Biochemist: The target is a thioesterase from Actinomycetes: MDTTTNALGRAAAPAGGKWFSPAQPPEEARIRLFLMPHAGGGAASYRGWNRLLPADIGVQALTLPGRQSRRAEPLAMDWEALLDDLHEALLDNLDDRPYAFFGHCIGAMLAYRLAVRLEDGGDPPPSLLGMSGWAPEGFYQGPPDRKNLSMEQVGELLKGLGAFPEELWSDPDMLELVMPPVIADMRAAMQYEDDGAVVECPLVSYAGQSDPLVVEPDAMAAWPERSRRYLGHNEYPGTHFYIGEHTAAVMSDFARRLIRITDDR

The starting nanobody, numbered sequentially along its chain, is: QVQLQESGGGLVQAGGSLRLSCAASGSISTFYNMGWYRQAPGKLRELVAAIDDDGNTRYADSVKGRFTISRDNAKNTVYLQMNSLKAEDTAVYYCNADEMRGYLDYAYWGQGTQVTVSS

Computed backbone of the complex, before any changes:
């Protein structure tokens, strides 16, 4: 019998359940960190990241429908419905501890829009947002009709951007094994329309120096306008997946900022 | 080129046991997750059990206490011990293995093995 009660006196949502891994933060965690992955990713994308963080930060990684532990579920391809479902799942999972979001790629966009919703709803906001490899304008390089593209058309756009290995696109078996959740996530992201929202919570941004999704134009430069407490920008050698080679440096910088913010409260 | 081959399915009377095996070949790295799914006619495929490379397990509520998943990382093989079988366990059982190559998540599937539980 493992029913737990959250800080509001309600039974905790079962297993946070399919959205976050682990479903509950480590018991001793003082600060919660939600990690939100790139297109096609999930909690497995963040395996081992907890070991790069101070013990008082408890990591919970997001898995969207249709991949990894959730592969039996349909892929989520409607941006607003996905955000609604994630928002509800998050609220059911939160307690009274301070928490933060770190997101890469579309995970940054999810994190940003969740923070907007939390502030608009009068809920306690995250203590810090980490925005990696994605602009607040969303997928600004998409065609004018991007909201109506088929999965095949989205796949062609992704191929043309050069963010993924060329050999992936030439092998039908690899396309079948790997790309469906990537394409679904990007299709959902193409529905996003930027409203210019400004969050009160602190925000720091990160990118690869050669990331084709954000470097032309310098799309990451729009982040300072989206938070009243913008903390700065860090760049690292690499492309869209620079974070795989610089995980420790990024997490060290993010954790120091997060601890300082939560200690000043 | 990863290929998954299930074995051990068949016909069994209710209350009986079966052991499924699934061997993976062609992988360069260890799978971070291996598992079993099942699909009965007219139903959606559902998770039965999964086990990660640290040995953490997860089970569908309908099989908890009756089924046990295990893996042998040296052989890239996952096993499902199915005890106290019920008619509702009748399905095609599919092996799954998940591999992370850099930032790409590869999900591999076997061809399936039929399990039929007679009442």
């Amino acid at each position: 019998m493992d029913t737990t009660t959250n800080a509001l006196g309600r039974a905790a949502a079962p297993a946070g359940g399919k959205w976050f891994s682990p479903a509950q933060p480590p018991e001793e965690a003082r600060i919660r960190l939600f990690l939100m992955p790139h297109a096609g990713g999930g909690a497995a994308s963040y395996r081992g990241w907890n070991r790069l963080l101070p013990a008082d930060i408890g990591v919970q990684a997001l898995t969207l429908p249709g991949r990894q532990s959730r592969r039996a579920e349909p892929l989520a391809m409607d941006w607003e419905a996905l955000l609604d479902d994630l928002h509800e799942a998050l609220l059911d999972n939160l307690d009274d501890r301070p928490y933060a979001f770190f997101g890469h790629c579309i995970g940054a966009m999810l994190a940003y829009r969740l923070a907007v919703r939390l502030e608009d709803g009068g809920d306690p906001p995250p203590s810090l947002l980490g925005m990696s490899g994605w602009a607040p304008e969303g997928f600004y390089q998409g065609p004018p009709d991007r909201k109506n593209l088929s999965m095949e058309q989205v796949g062609e756009l992704l191929k043309g951007l050069g963010a993924f290995p060329e050999e992936l696109w030439s092998d039908p078996d690899m396309l079948e094994l790997v790309m469906p959740p990537v394409i679904a996530d990007m299709r959902a992201a193409m529905q996003y329309e930027d409203d210019g929202a400004v969050v009160e919570c602190p925000l720091v941004s990160y990118a690869g120096q050669s990331d084709p999704l954000v470097v032309e134009p310098d799309a990451m430069a729009a982040w300072p306008e989206r938070s009243r407490r913008y903390l700065g920008h860090n760049e690292y050698p690499g492309t869209h997946f620079y974070i795989g080679e610089h995980t420790a440096a990024v997490m060290s910088d993010f954790a120091r900022r997060l601890i300082r913010i939560t200690d000043d409260r | 080129q990863v290929q998954l081959q299930e074995s051990g399915g068949g016909l069994v009377q209710a209350g009986g046991s079966l052991r499924l095996s699934c061997a993976a070949s062609g992988s360069i790295s260890t799978f971070y997750n291996m598992g079993w799914y099942r699909q009965a006619p007219g139903k959606l495929r559902e998770l039965v059990a999964a086990i990660d490379d640290d040995g953490n397990t997860r089970y569908a509520d309908s099989v908890k206490g009756r089924f046990t998943i295990s893996r042998d990382n040296a052989k890239n093989t996952v096993y499902l011990q199915m005890n106290s079988l019920k008619a509702e366990d009748t399905a095609v059982y599919y092996c799954n293995a998940d591999e992370m190559r850099g930032y790409l998540d590869y999900a591999y599937w076997g061809q399936g093995t039929q399990v039929t539980v007679s009442s």

Structural biologist: Every structure and outcome here is computed, with no laboratory measurement behind it.

Biochemist: The first trial is D105F+A107H, in CDR3. D105 hydrogen-bonds to target Q68, while A107 only grazes target R71 and L177. Is predicted binding better, worse or the same as for the starting design, our reference?

Structural biologist: Much worse, with no reliable binding pose. Lost hydrogen bonding or added bulk could be responsible, but the edits can't be separated.

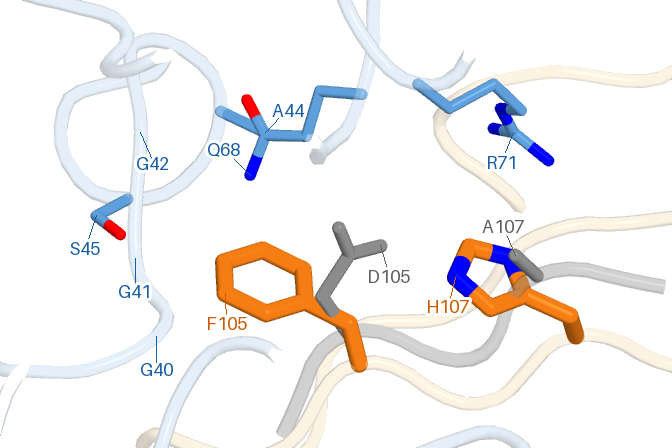
D105F+A107H near target Q68 and R71, with old side chains gray, new ones orange and target residues blue. Throughout, dashed lines are the polar contacts of just the one model drawn; a bond that most other predictions lack is treated as absent in the text.

Biochemist: In L104I+D105N, L104 lies against target F164, P165, L168 and V178, and D105 has that Q68 bond. What's the predicted verdict?

Structural biologist: Unfavorable: weaker binding. N105 keeps the bond, but I104 reaches only P165 and V178. Either reduced hydrophobic contact or the missing charge might explain it.

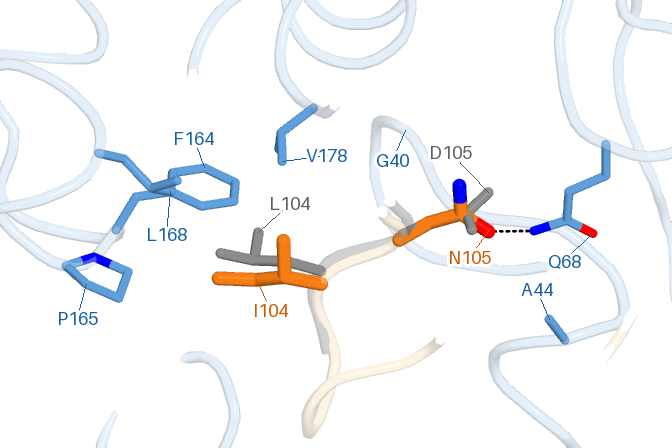
L104I+D105N with target Q68, F164, P165, L168 and V178.

Biochemist: Y32 in CDR1 rests on target A44 and R47. Does Y32F make the modelled association less stable?

Structural biologist: No, stability is about the same. Phenylalanine keeps both contacts and adds target A43, so the hydroxyl seems dispensable. The reference stays.

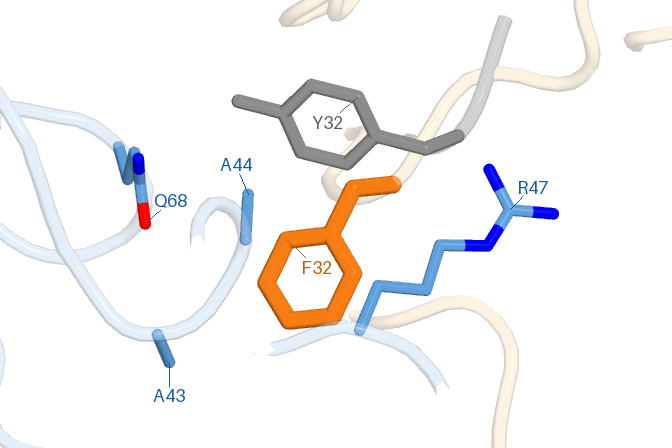
Y32F with target A43, A44 and R47.

Biochemist: D98 in CDR3 forms a salt bridge with target R71. How does D98I compare in predicted binding?

Structural biologist: Far worse, with no convincing pose. Isoleucine cannot pair with arginine, which probably removes an anchor.

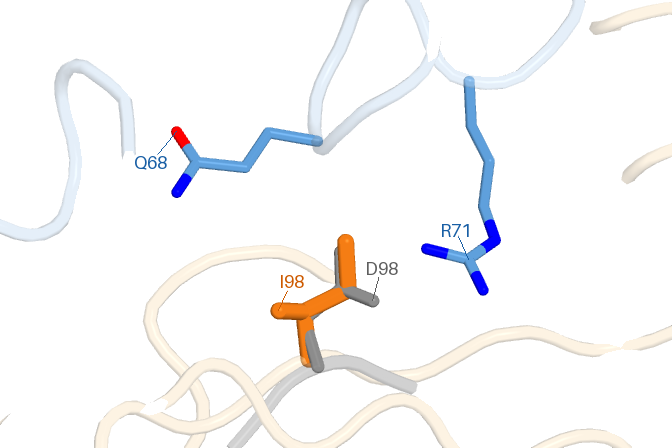
D98I with target Q68 and R71.

Biochemist: N96 in CDR3 just brushes target R71. What's the computed verdict on N96R?

Structural biologist: Strongly unfavorable, and the model can't place the binder confidently. A long, positive side chain may crowd and repel R71.

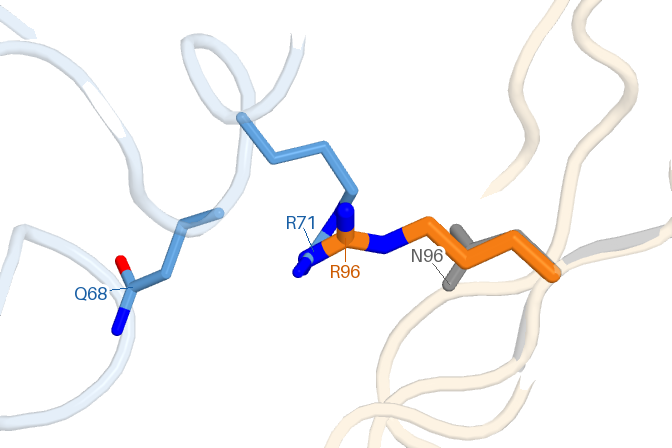
N96R laid onto the earlier design's pose, with target Q68 and R71.

Biochemist: Y103 in CDR3 touches target P165 and F241, and its backbone hydrogen-bonds to target H38. Is Y103V expected to destabilize the complex?

Structural biologist: Yes. The backbone bond and F241 contact survive, but P165 is lost. Valine probably fills too little of this site.

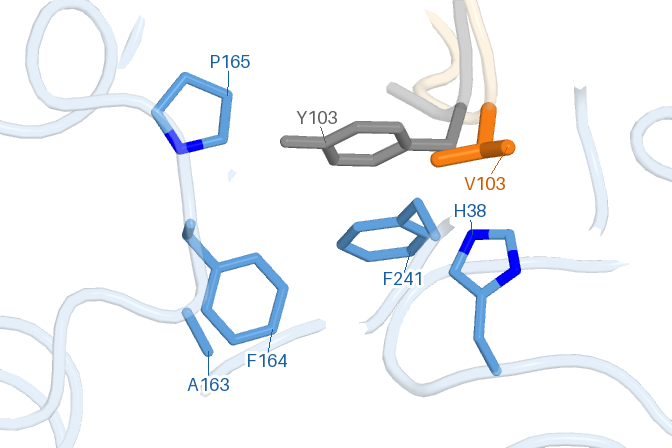
Y103V with target H38, P165 and F241.

Biochemist: Next is A107R, at the alanine grazing target R71 and L177. Is predicted binding better, worse or unchanged?

Structural biologist: Much worse, with no dependable pose. Together with the histidine-containing variant, this suggests little room here, and R71 may also repel the charge.

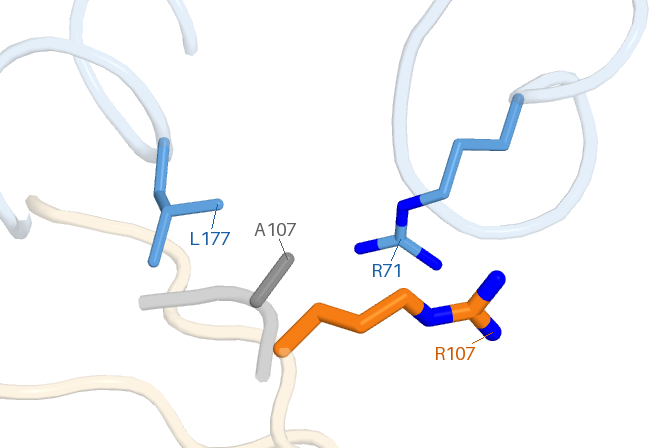
A107R with target R71 and L177.

Biochemist: D98L replaces the aspartate paired with target R71. What's the predicted verdict?

Structural biologist: Strongly unfavorable, again without a credible pose. Two differently shaped hydrophobic residues fare alike, pointing to the lost salt bridge.

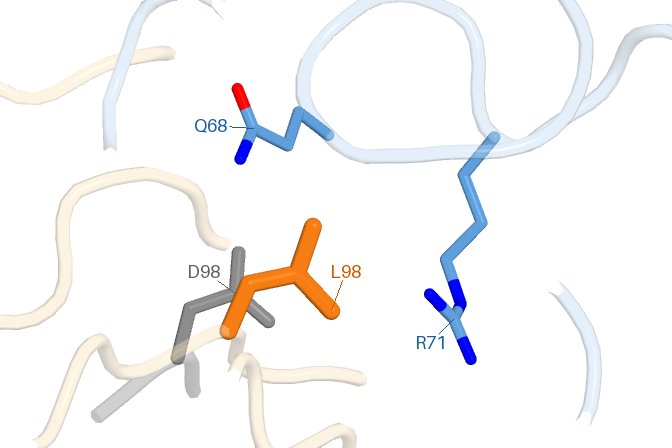
D98L with target Q68 and R71.

Biochemist: F31 in CDR1 has no consistent target contact. Does F31L loosen the modelled association?

Structural biologist: No, it becomes more stable, and this is the new reference. L31 makes no steady contact either, but binder Q1 now meets target M174, and binder A107 forms a backbone-to-backbone hydrogen bond with target L177. The effect is presumably indirect, perhaps through how the loops settle.

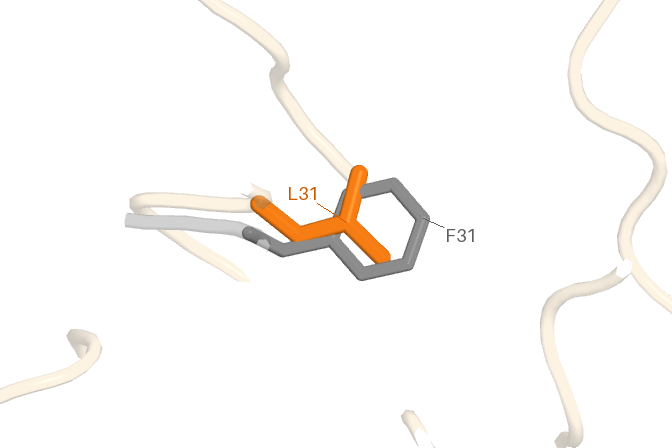
F31L, with no target residue close enough to be drawn.

Biochemist: Y108 in CDR3 leans on target L177. How does Y108R compare with the new reference in predicted binding?

Structural biologist: About the same, so it isn't kept. R108 has no steady contact, and the pose shifts. The binder's A107 backbone bond disappears, among other contacts, while its D54 gains a salt bridge with target R51. Gains may offset losses.

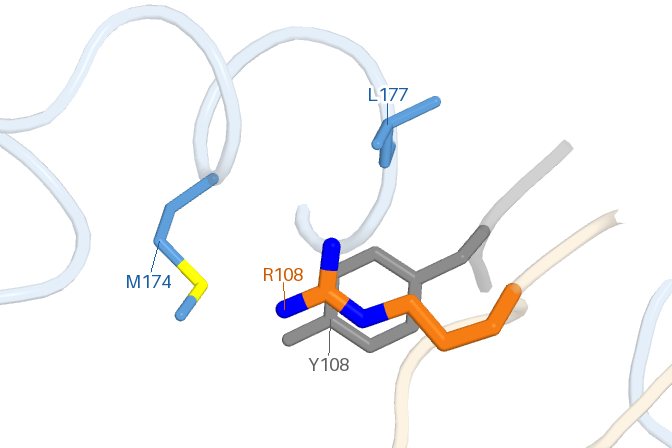
Y108R with target M174 and L177.

Biochemist: Consider D53W+R58S in CDR2. D53 forms a salt bridge with target R47, and R58 touches target S69 and hydrogen-bonds to its backbone. What's the computed verdict?

Structural biologist: Unfavorable: weaker binding. W53 lies against R47 without pairing charges, and S58 holds no steady contact. Either loss could matter.

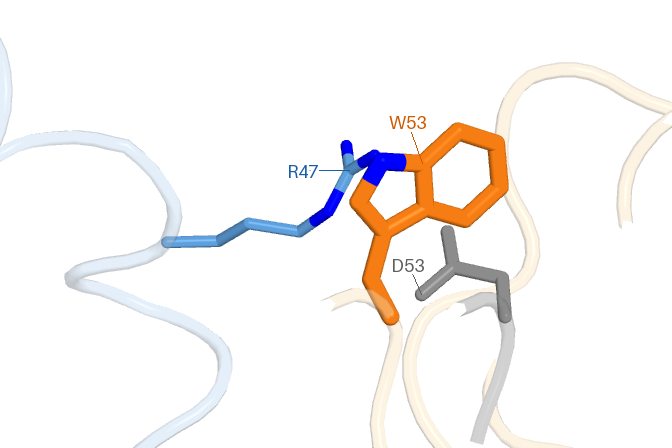
D53W with target R47.

Biochemist: In this reference, Y103 contacts target F241 and keeps its backbone bond to target H38. Does Y103F reduce predicted stability?

Structural biologist: Yes. Phenylalanine keeps both and adds packing with target H38, I243 and G244, though binder A107 loses its backbone bond. The contacts don't readily explain the decline, but both substitutions here remove the hydroxyl, hinting that it matters.

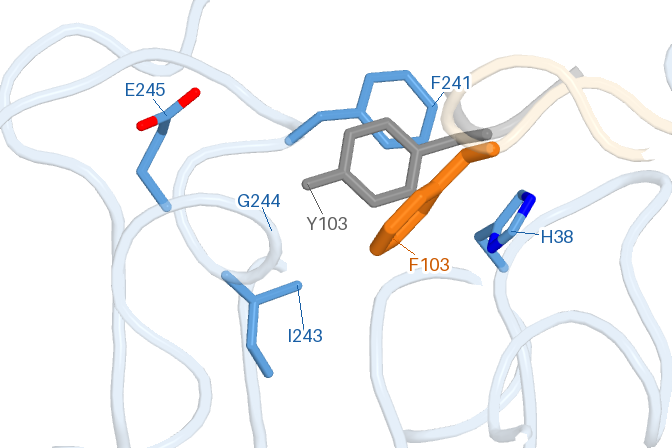
Y103F with target H38, F241, I243 and G244.

Biochemist: D105E lengthens the acid that hydrogen-bonds to target Q68. Is binding expected to be better, worse or the same?

Structural biologist: Far worse, although E105 keeps the bond and also packs against Q68. No lost contact accounts for that. Perhaps the site is too tight for an extra methylene.

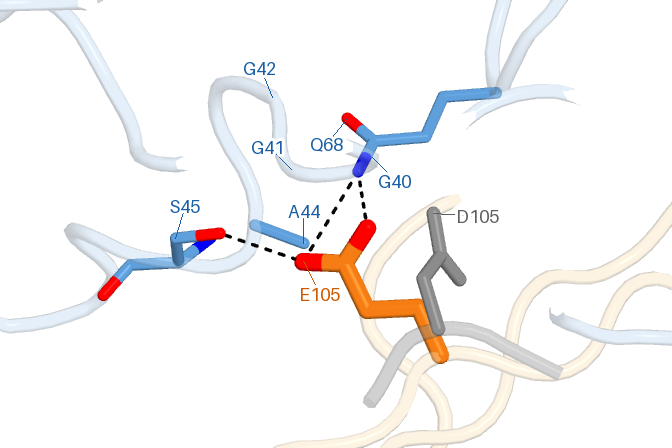
D105E with target G40, G41, G42 and Q68.

Biochemist: Y106 in CDR3 covers target M174, L177 and V178. What's the predicted verdict on Y106N?

Structural biologist: Strongly unfavorable, leaving no trustworthy pose. Small, polar asparagine is probably a poor cover for that hydrophobic helical surface.

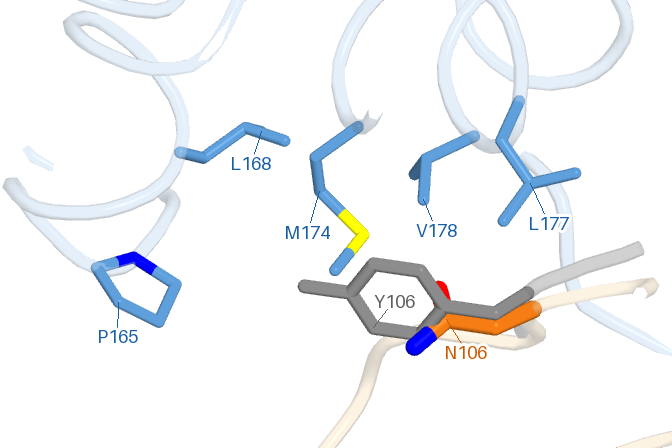
Y106N with target M174, L177 and V178.

Biochemist: In D98E+L104Y, D98 pairs with target R71, and L104 now touches target F164 and V178. Is the modelled association less stable?

Structural biologist: Yes, much less, and no clear pose emerges. Glutamate keeps the charge but may misplace it, or tyrosine may overfill leucine's site. This trial can't distinguish the two.

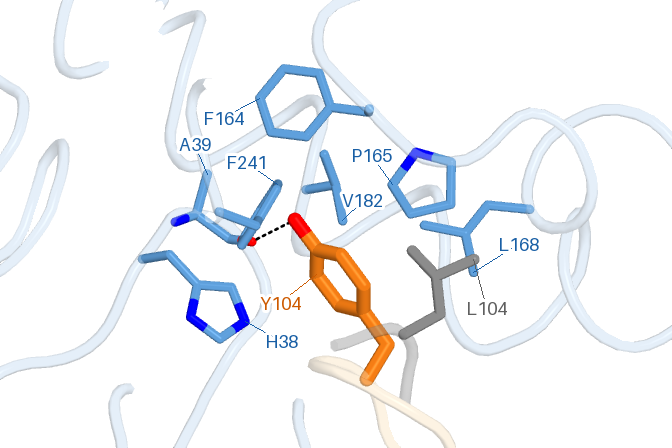
L104Y with target F164, P165 and L168.

Biochemist: Next is I28D+Y32F in CDR1. I28 has no steady contact, and Y32 currently touches target A44 and Q68. How does predicted binding compare?

Structural biologist: Better, and both edits enter the reference. D28 has no steady contact either, while F32 rests on target A43, A44 and R47. Binder T30 gains a backbone hydrogen bond to R47, and framework Y37 bonds to the backbone of target Q68 and S69, suggesting closer seating. Y32F alone was neutral before F31L, but neither edit is isolated on this background.

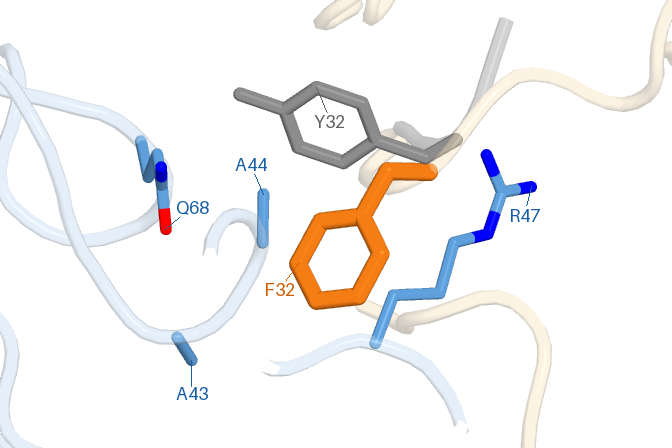
Y32F with target A43, A44, R47 and Q68.

Biochemist: A107 now touches target R71 and has its backbone bond to target L177. What's the computed verdict on A107P?

Structural biologist: Favorable: stronger binding, so it is kept. Proline gives up that bond but packs against R71 and L177. Binder Y103 gains a hydrogen bond to the backbone of target F241, while D105 trades its Q68 bond for packing. The compact ring may fit where larger residues don't, and stiffen CDR3.

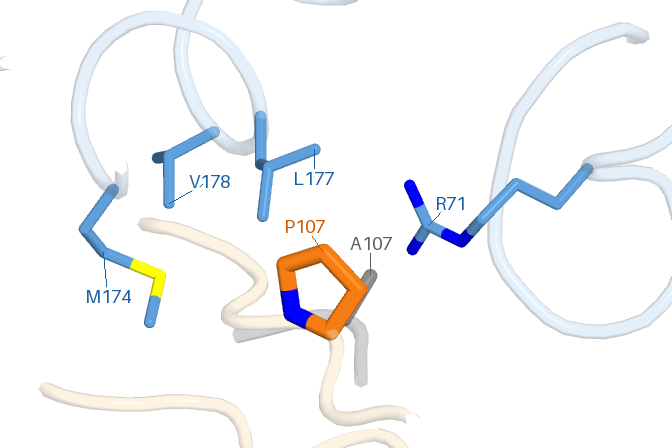
A107P with target R71 and L177.

Biochemist: Which design is best overall?

Structural biologist: The one carrying I28D+F31L+Y32F+A107P, predicted to bind far better than the start, with a confidently modelled interface: QVQLQESGGGLVQAGGSLRLSCAASGSDSTLFNMGWYRQAPGKLRELVAAIDDDGNTRYADSVKGRFTISRDNAKNTVYLQMNSLKAEDTAVYYCNADEMRGYLDYPYWGQGTQVTVSS

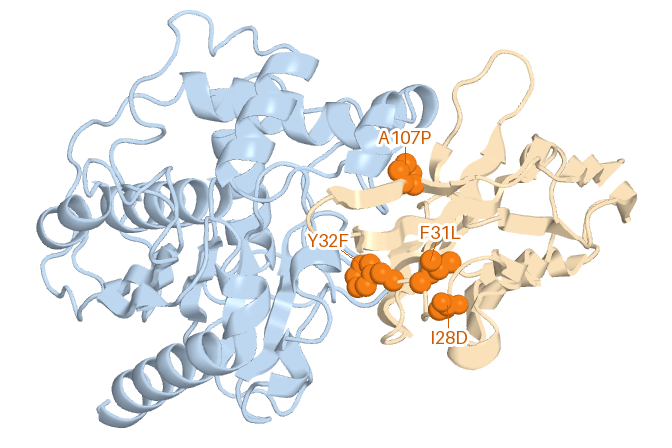
The final complex, target pale blue and binder pale orange, with side chains that differ from the start as orange spheres.

Biochemist: What does this target want from a binder?

Structural biologist: The predictions favor short acids facing its arginines. Binder D98 and D105 both pair with target R71 in the final model, while D53 pairs with target R47 and D54 with target R51, though neither of those two is edited alone.

They also favor hydrophobic cover from CDR3: leucine at 104 against target P165 and V178, and tyrosine at 106 over target L168, M174 and V178. Position 103 prefers tyrosine beside target F241, and 107 suits compact proline. In CDR1, an aromatic ring at 32 sits against target A43, A44 and R47, and changes without direct contact, such as L31, can help.

Avoid hydrophobic replacements for D98, a longer acid at 105, arginine at 96 or 107, and a small polar residue at 106. Even conservative edits that add contacts can weaken predicted binding.